# A helical minibinder against dihydroorotate dehydrogenase

A tryptophan on one of the target's strands is the landmark of this site, with leucines from separate helices of the binder resting against its ring. The target is dihydroorotate dehydrogenase from Pseudomonadota, possibly a single domain of it, and the binder is a helical protein of 69 residues.

Target sequence: MNDIYKVLTENEWNEACLKGYIDTPLDQEDGFIHFSSARQLALTLQLYFKNEENLVLLQIDTSKLNEEIIFEEVNSKNRKGKFPHLYGKLSVNDVLDRWNIGRGAFKLPNDILATAEKNI

Starting binder sequence: MNEEALILAIIYSSLIADDPNITYEQGAAKMKKELKNNKEIRKYFSESVRKELYSLFLELFKKALKRLQ

Folding the sequences together gives this model.
């Protein structure tokens, strides 16, 4: 439960607060909201956010969602396992916890990252 | 707060809370054993950061168990 995380740039979070719902350009292109589970989070940060100085990490209260989270395979050489997707709208009110994180969070030991993601 | 410690605390609290019969004390003991035995964690993190990681884990793990009740 609540093993669902979303990473935003600071600008994406600010925009979400203004409009009341959360999505990214990739979510818009794909037609669903992308998430990471806890064990997928470090590689998400390392692979897709390595050039971002300031990020916002959100933990989602899945009990508030109007739609179910669907776990689906991704077509990527760098990622294995099923990833949580929401075919629906994600409200800023669905956020359980929020952290501001800096660049240092991206340097976790590779063996820990690989082991965590493999067990999905 | 050390962001790397936060991310690992998130990961380990989720992994250990997957056991539906786990108690707070059992989870705390499992995490303490992991911190002692995982050579990569010990290599990359100082004693102070490992203490911060453990403290963050306990807080997140308590929240995870509360939701299971």
């Amino acid at each position: 439960m609540n093993d669902i995380y979303k990473v935003l740039t600071e600008n994406e979070w600010n925009e979400a607060c203004l409009k009341g719902y959360i999505d990214t350009p990739l979510d818009q292109e794909d037609g669903f909201i992308h998430f990471s589970s806890a064990r997928q989070l470090a590689l998400t940060l390392q692979l897709y956010f390595k050039n971002e100085e300031n990020l916002v990490l959100l933990q989602i209260d899945t009990s508030k969602l109007n739609e179910e989270i669907i776990f689906e395979e991704v077509n990527s050489k760098n990622r294995k396992g099923k990833f949580p997707h929401l075919y629906g709208k994600l409200s800023v009110n669905d956020v359980l916890d929020r952290w501001n994180i800096g660049r240092g969070a991206f340097k976790l030991p590779n063996d820990i990252l690989a082991t965590a993601e493999k067990n999905i | 707060m050390n962001e790397e410690a936060l991310i690992l605390a998130i990961i380990y609290s989720s992994l250990i809370a997957d056991d539906p019969n786990i108690t707070y004390e059992q989870g705390a003991a499992k995490m303490k054993k992991e911190l002692k035995n995982n050579k990569e964690i010990r290599k990359y993190f100082s004693e102070s950061v490992r203490k911060e990681l453990y403290s963050l884990f306990l807080e997140l793990f308590k929240k995870a168990l509360k939701r299971l009740q």

Every structure here is a prediction, and every effect on binding is computed from those models rather than measured.

The tryptophan is Trp99. The binder's first helix runs past it and across a hydrophobic surface formed by target Leu41, Leu45 and Leu108, ending near target Arg39. Helix 3 sits by target Pro109 and Asp111, while helix 4 reaches toward the target's N-terminus. Each variant makes one change to the baseline, the best design so far.

## Helix 1 and the edges of the interface

L15K puts a lysine late in helix 1, where binder Leu15 lies against target Arg39. The variant is predicted to bind about as well as the starting design, which remains the baseline. The lysine reaches target Glu117 and Ile120 but brings its positive charge close to Arg39, so added contact and repulsion may roughly cancel.

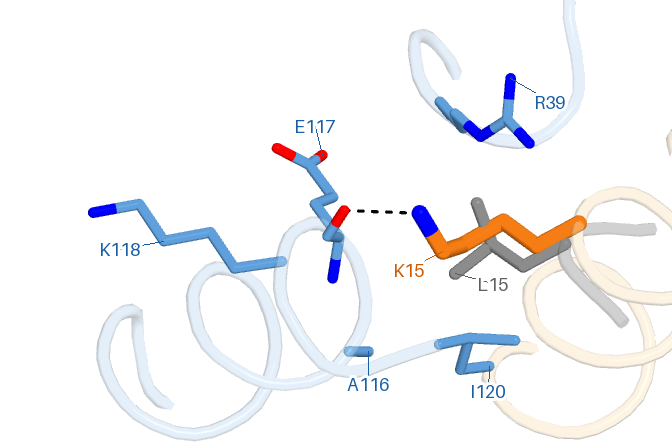
L15K, with the old side chain in gray, the new one in orange, and target residues including Arg39, Glu117 and Ile120 in blue. Each close-up shows one of several predicted models, with close polar atoms joined by dashes; the text follows the consensus of the predictions, so the two can differ.

Binder Leu8, further back on the same helix, nestles against target Leu108 and Ile112, and L8D replaces it with aspartate. Predicted binding is far worse. The binder no longer settles into any reliable placement, probably because a carboxylate facing these aliphatic side chains must shed water and finds no polar partner in return.

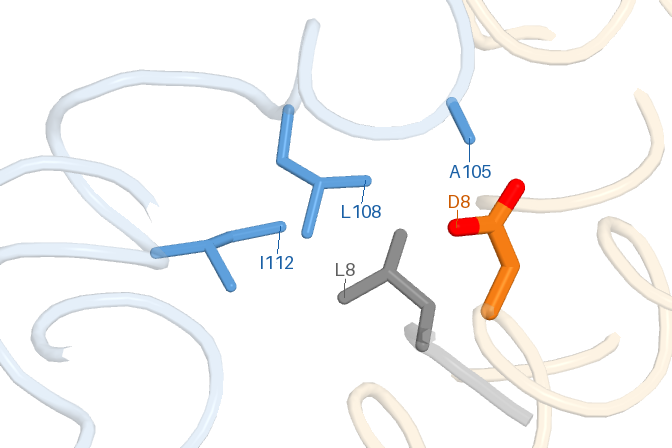
L8D beside target Ala105, Leu108 and Ile112.

E40D shortens binder Glu40 in helix 3, which touches target Asp111 despite their shared negative charge. This variant is predicted to bind worse. The aspartate stays near Asp111 but no longer packs against it, which suggests that it keeps the repulsion and gives up the useful part of the contact.

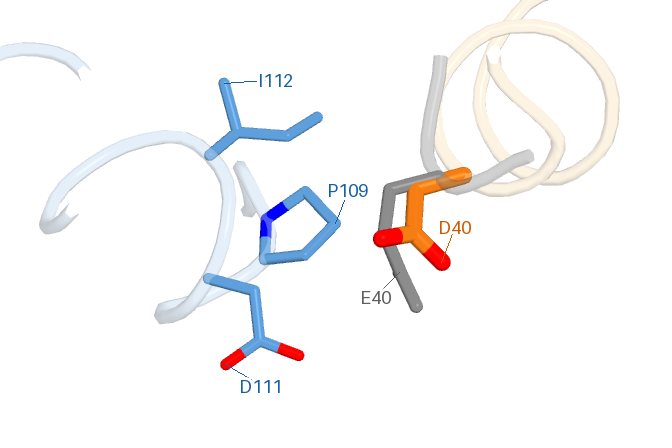
E40D with target Pro109, Asp111 and Ile112.

Near the end of helix 4, L68R swaps a leucine that has no consistent contact with the target for arginine. It is predicted to bind far better and becomes the baseline. The arginine makes no consistent contact either, but binder Tyr12 now meets target Ala116 and Ile120, and binder Leu15 also reaches Ala116, while hydrogen bonds from binder Glu4 and Ser14 drop out. A charged residue may suit this helix end and subtly reseat the binder, though no direct contact explains the gain.

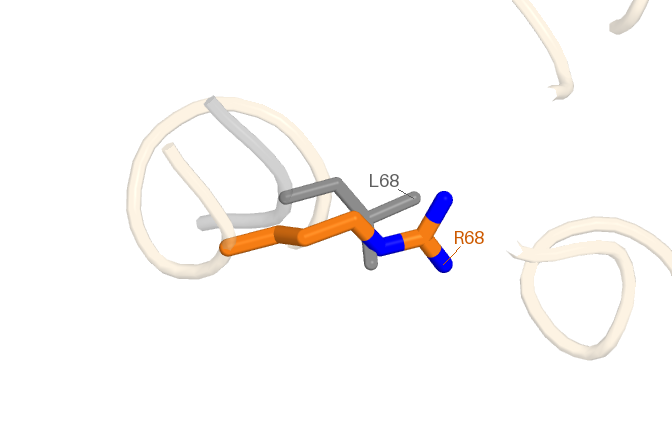
L68R, with no target residue near enough to be drawn.

With Arg68 in place, L15K is tried on a binder whose Leu15 touches target Arg39, Ala116 and Ile120. Here the prediction is for worse binding, and leucine stays. The lysine hydrogen-bonds to the backbone of target Glu117, but binder Ile7 and Ile10 both lose target Leu41, and Ile7 also loses target Leu45. The new bond may come at the cost of packing further along the helix.

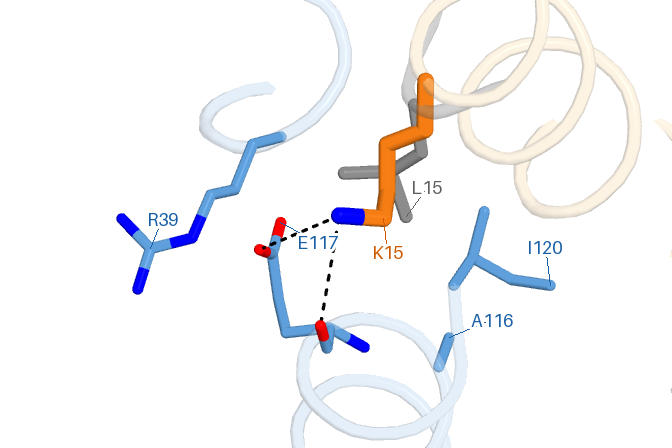
L15K among target Arg39, Ala116, Glu117 and Ile120.

At the start of helix 1, binder Glu3 leans on target Ile101 and hydrogen-bonds to the backbone of target Gly102. E3I leaves predicted binding essentially unchanged, so the baseline keeps its glutamate. The isoleucine holds on to Ile101 and adds target Phe106, apparently a fair exchange for the lost hydrogen bond.

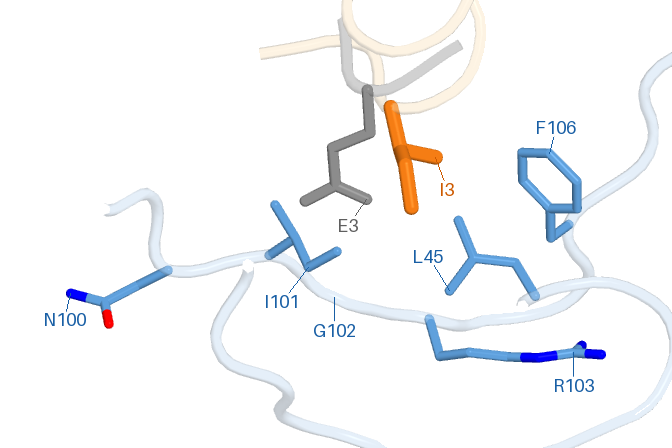
E3I near target Ile101, Gly102 and Phe106.

A17L enlarges an alanine late in helix 1 that makes no regular contact with the target. The variant is predicted to bind better, and Leu17 joins Arg68 in the baseline. The leucine only grazes target Met1, which hardly accounts for the improvement. It may instead help the binder's own helices pack together.

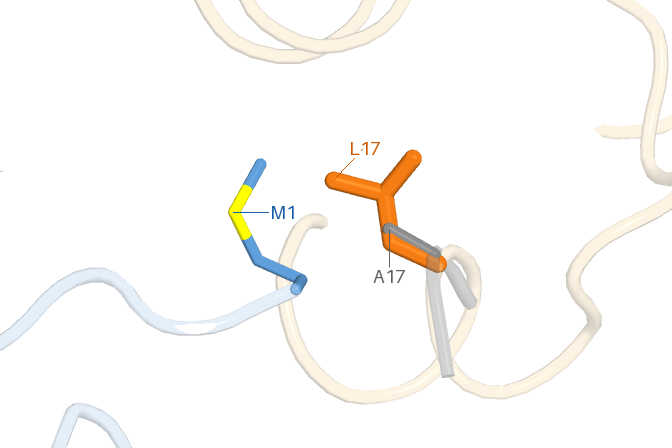
A17L next to target Met1.

Binder Ile7 sits at the heart of the hydrophobic surface, among target Leu41, Leu45, Phe106 and Leu108, and I7F gives it an aromatic ring. Modelled binding gets worse. The phenylalanine picks up target Ala42 but loses Leu45, and binder Asn38 loses the hydrogen bond it makes in this baseline to the backbone of target Ile112. The surface seems to fit a compact, branched side chain better than a broad, flat one.

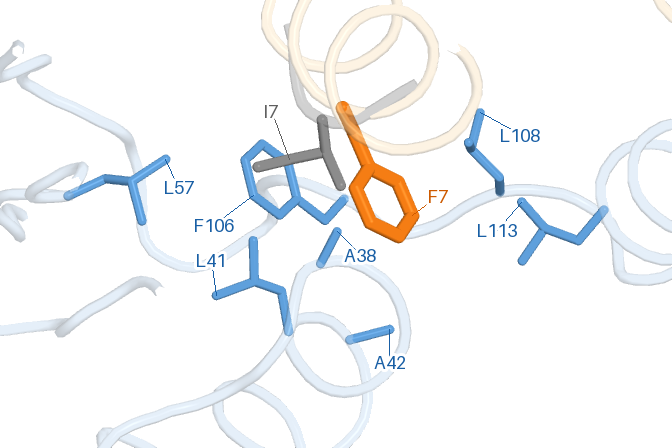
I7F surrounded by target residues including Leu41, Ala42, Phe106 and Leu108.

## The target's N-terminus and the patch around Leu108

A64L places a leucine in helix 4, where binder Ala64 just brushes target Met1. This design is predicted to bind far worse. The leucine presses against target Asp3, and the baseline's salt bridge between that aspartate and binder Arg67 disappears, as does the hydrogen bond from binder Asn38. The extra bulk probably intrudes on a charge pair that alanine leaves room for.

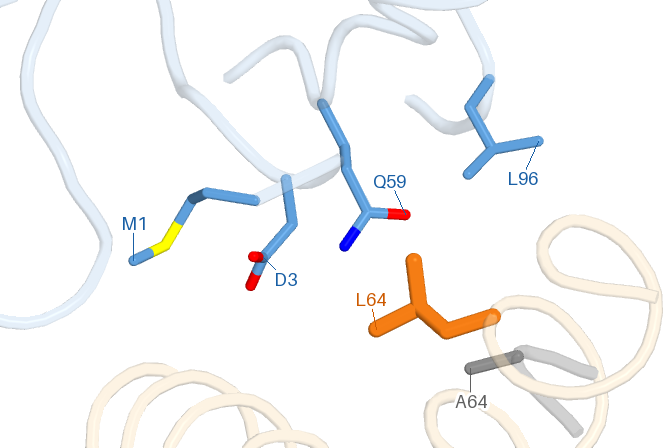
A64L with target Met1, Asp3, Gln59 and Leu96.

In the loop after helix 3, binder Phe45 makes only glancing contact with target Leu108. Changing it to aspartate, F45D, makes predicted binding far worse. The aspartate finds no lasting partner on the target, and contacts shift along helix 1: binder Tyr12 moves from target Ala116 and Ile120 to Ile112, binder Glu3 loses its hydrogen bond, and binder Ser14 bonds to target Arg39. Such widespread effects suggest that the ring supports the binder's own core.

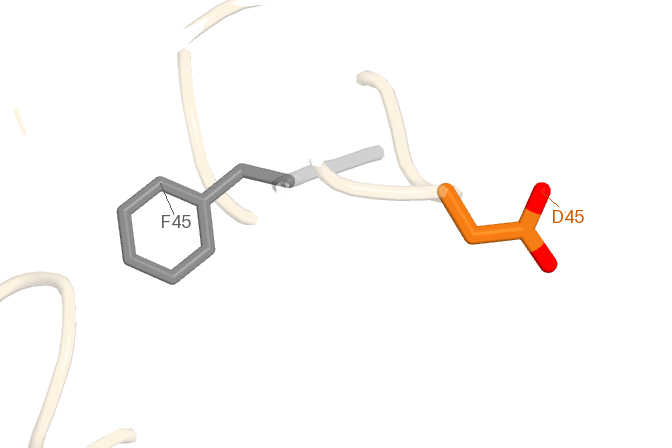
F45D, with the old binder overlaid on the new pose and no target residue close enough to be drawn.

R67W replaces binder Arg67 in helix 4, which lies along target Met1 and Leu96 and forms salt bridges with target Asp3 and Asp61. The tryptophan version is predicted to bind worse. Its ring contacts target Asn2 and Leu96, but the salt bridges are gone, and added aromatic surface appears to be a poor substitute for charge in this acidic corner.

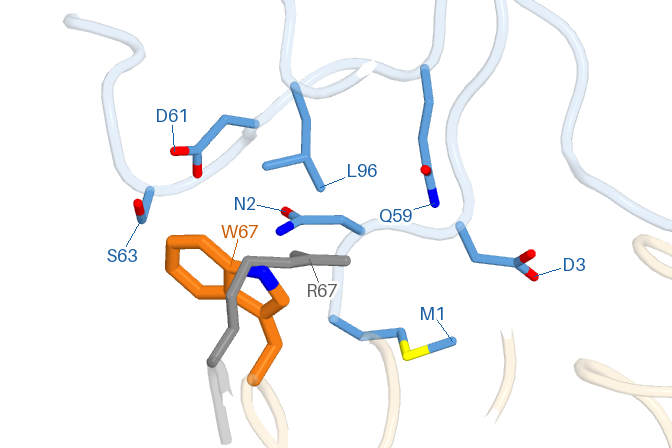
R67W near target Met1, Asn2, Asp3, Asp61 and Leu96.

L8R brings a positive charge to binder position 8, where leucine contacts target Leu108 and Ile112. Binding is predicted to be worse. The arginine makes no stable contact with the target, and binder Glu34 in helix 2 lets go of target Asn119. Since both aspartate and arginine do poorly here, the likely requirement is hydrophobic packing.

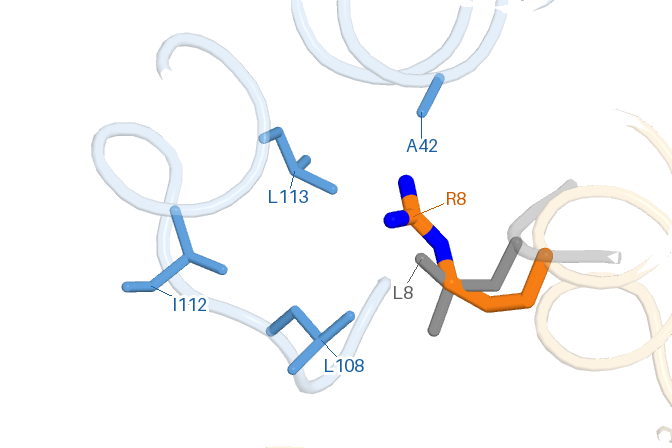
L8R with target Ala42, Leu108, Ile112 and Leu113.

Binder Tyr44 in helix 3 lays its ring on target Pro109 and Ile112 and hydrogen-bonds to the backbone of target Lys107. Y44F removes its hydroxyl. There is no appreciable difference in predicted binding, and tyrosine is retained. Phenylalanine preserves the packing without the hydrogen bond, so the ring seems to supply most of what this position contributes.

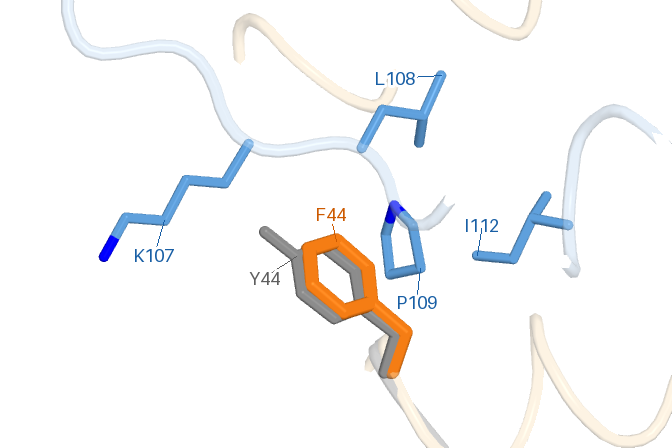
Y44F against target Lys107, Leu108, Pro109 and Ile112.

R67H substitutes histidine for the binder arginine that pairs with target Asp3 and Asp61 and touches target Met1 and Leu96. The models predict worse binding. Of those partners only Leu96 remains, presumably because histidine is short and mostly uncharged at neutral pH, leaving it poorly equipped to engage the aspartates.

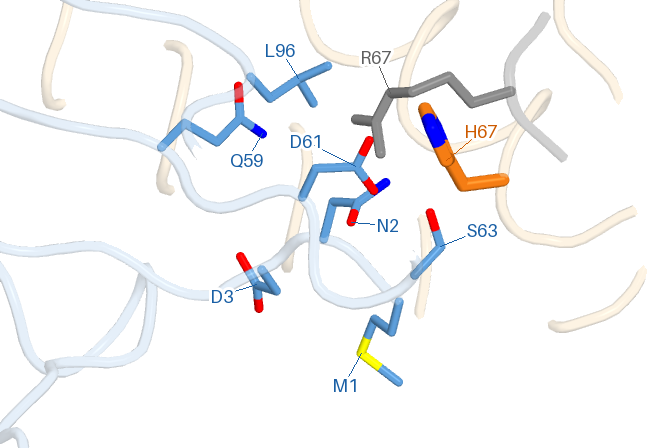
R67H with target residues including Met1, Asp3, Asp61 and Leu96.

## The ends of helix 1 and the target's strands

Early in helix 1, binder Glu4 forms a salt bridge with target Arg103 and rests against target Phe106 and Leu108. Trimming it to alanine, E4A, gives a variant predicted to bind worse. The alanine scarcely reaches target Ala105 and Leu108, and the distant salt bridges of binder Arg67 are lost too. Glutamate probably anchors this end of the helix through both its charge and its length.

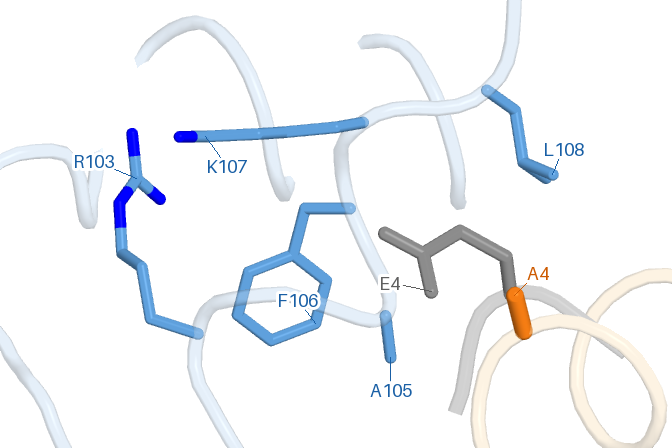
E4A beside target Arg103, Ala105, Phe106 and Leu108.

E4L offers the same target residues, Arg103, Phe106 and Leu108, a nonpolar side chain closer to glutamate in size. The outcome is far worse predicted binding. The binder adopts a different pose, with its Leu4 against target Ala116 and Ile120. Together with the alanine result, this suggests that the charge pair helps specify where helix 1 sits, whereas a leucine can settle on another hydrophobic patch.

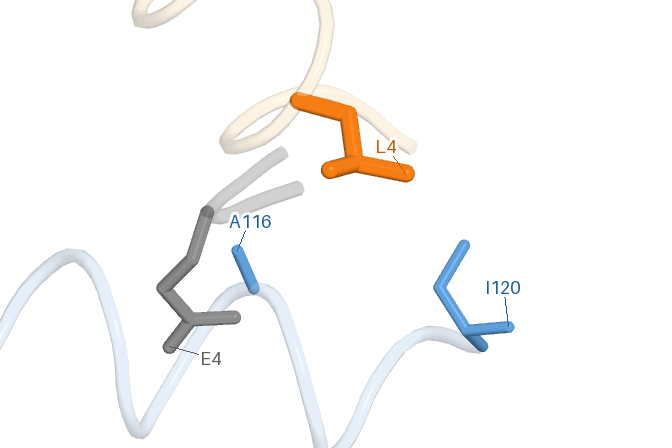
E4L with target Ala116 and Ile120, the old binder superimposed on the new pose.

L15K is now made in the baseline carrying both Leu17 and Arg68, where binder Leu15 still touches target Arg39, Ala116 and Ile120. In this setting it is predicted to bind far worse. The lysine keeps those neighbors and bonds to the backbone of target Glu117, while binder Asn38 switches its hydrogen bond from target Ile112 to Thr115 and binder Glu34 loses packing against target Asn119. These shifts do not clearly explain the size of the loss, but the series shows that a change tolerated in one background can be costly in a close relative.

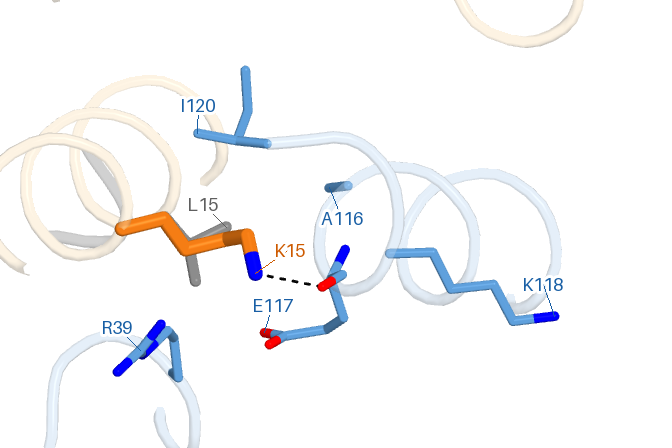
L15K alongside target Arg39, Ala116, Glu117, Lys118 and Ile120.

L6A cuts back binder Leu6, which sits against the ring of target Trp99. The variant is predicted to bind far worse. Alanine no longer holds any contact with the target, and binder Asn38 loses its hydrogen bond to target Ile112. The simplest reading is that a methyl group is too small to cover the tryptophan as leucine does.

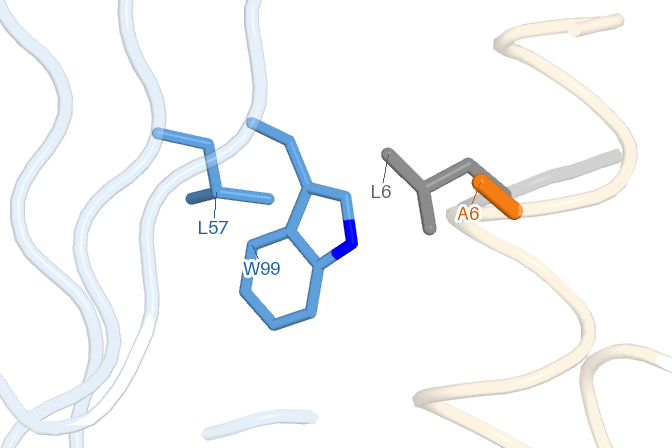
L6A with target Leu57 and Trp99.

R67M keeps a long, flexible side chain at binder position 67 but removes the charge that pairs with target Asp3 and Asp61. Predicted binding is worse. The methionine touches only target Asn2, and new hydrogen bonding between binder Ser14 and target Arg39 does not make up the difference. Tryptophan, histidine and methionine all forfeit the salt bridges, which points to arginine's charge as the useful feature, although each variant also loses the bond from binder Asn38 to target Ile112.

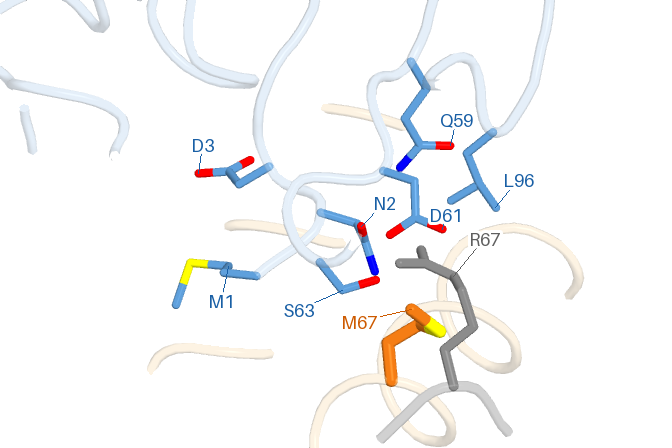
R67M near target Met1, Asn2, Asp3, Asp61 and Leu96.

## The whole interface

The best design is A17L+L68R, which is predicted to bind far better than the starting binder and has a confidently modelled interface.

Final binder sequence: MNEEALILAIIYSSLILDDPNITYEQGAAKMKKELKNNKEIRKYFSESVRKELYSLFLELFKKALKRRQ

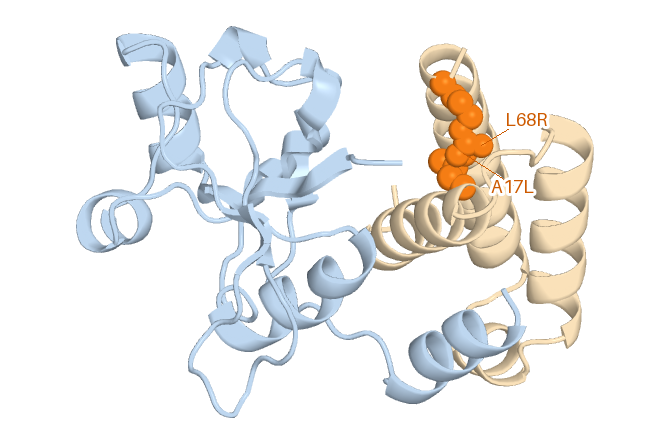
The final complex, with the target in pale blue, the binder in pale orange and the side chains changed by A17L+L68R as orange spheres.

The predictions favor a first helix with a well-fitted aliphatic face: Leu6 on target Trp99, Ile7 among target Leu41, Leu45, Phe106 and Leu108, Leu8 against target Leu108 and Ile112, and Leu15 by target Ala116 and Ile120. Around that face they favor long charged side chains, with binder Glu4 paired to target Arg103 and binder Arg67 to target Asp3 and Asp61. Binder position 3 accepts glutamate or isoleucine, position 44 accepts tyrosine or phenylalanine, and position 40 prefers glutamate to aspartate.

In the binder, the models argue against shrinking Leu6, putting phenylalanine at position 7, adding charge at position 8 or lysine at 15, neutralizing Glu4 or Arg67, and crowding position 64. They also favor keeping Phe45, Leu17 and Arg68, which have little or no contact with the target and may act by supporting the fold that presents the interface.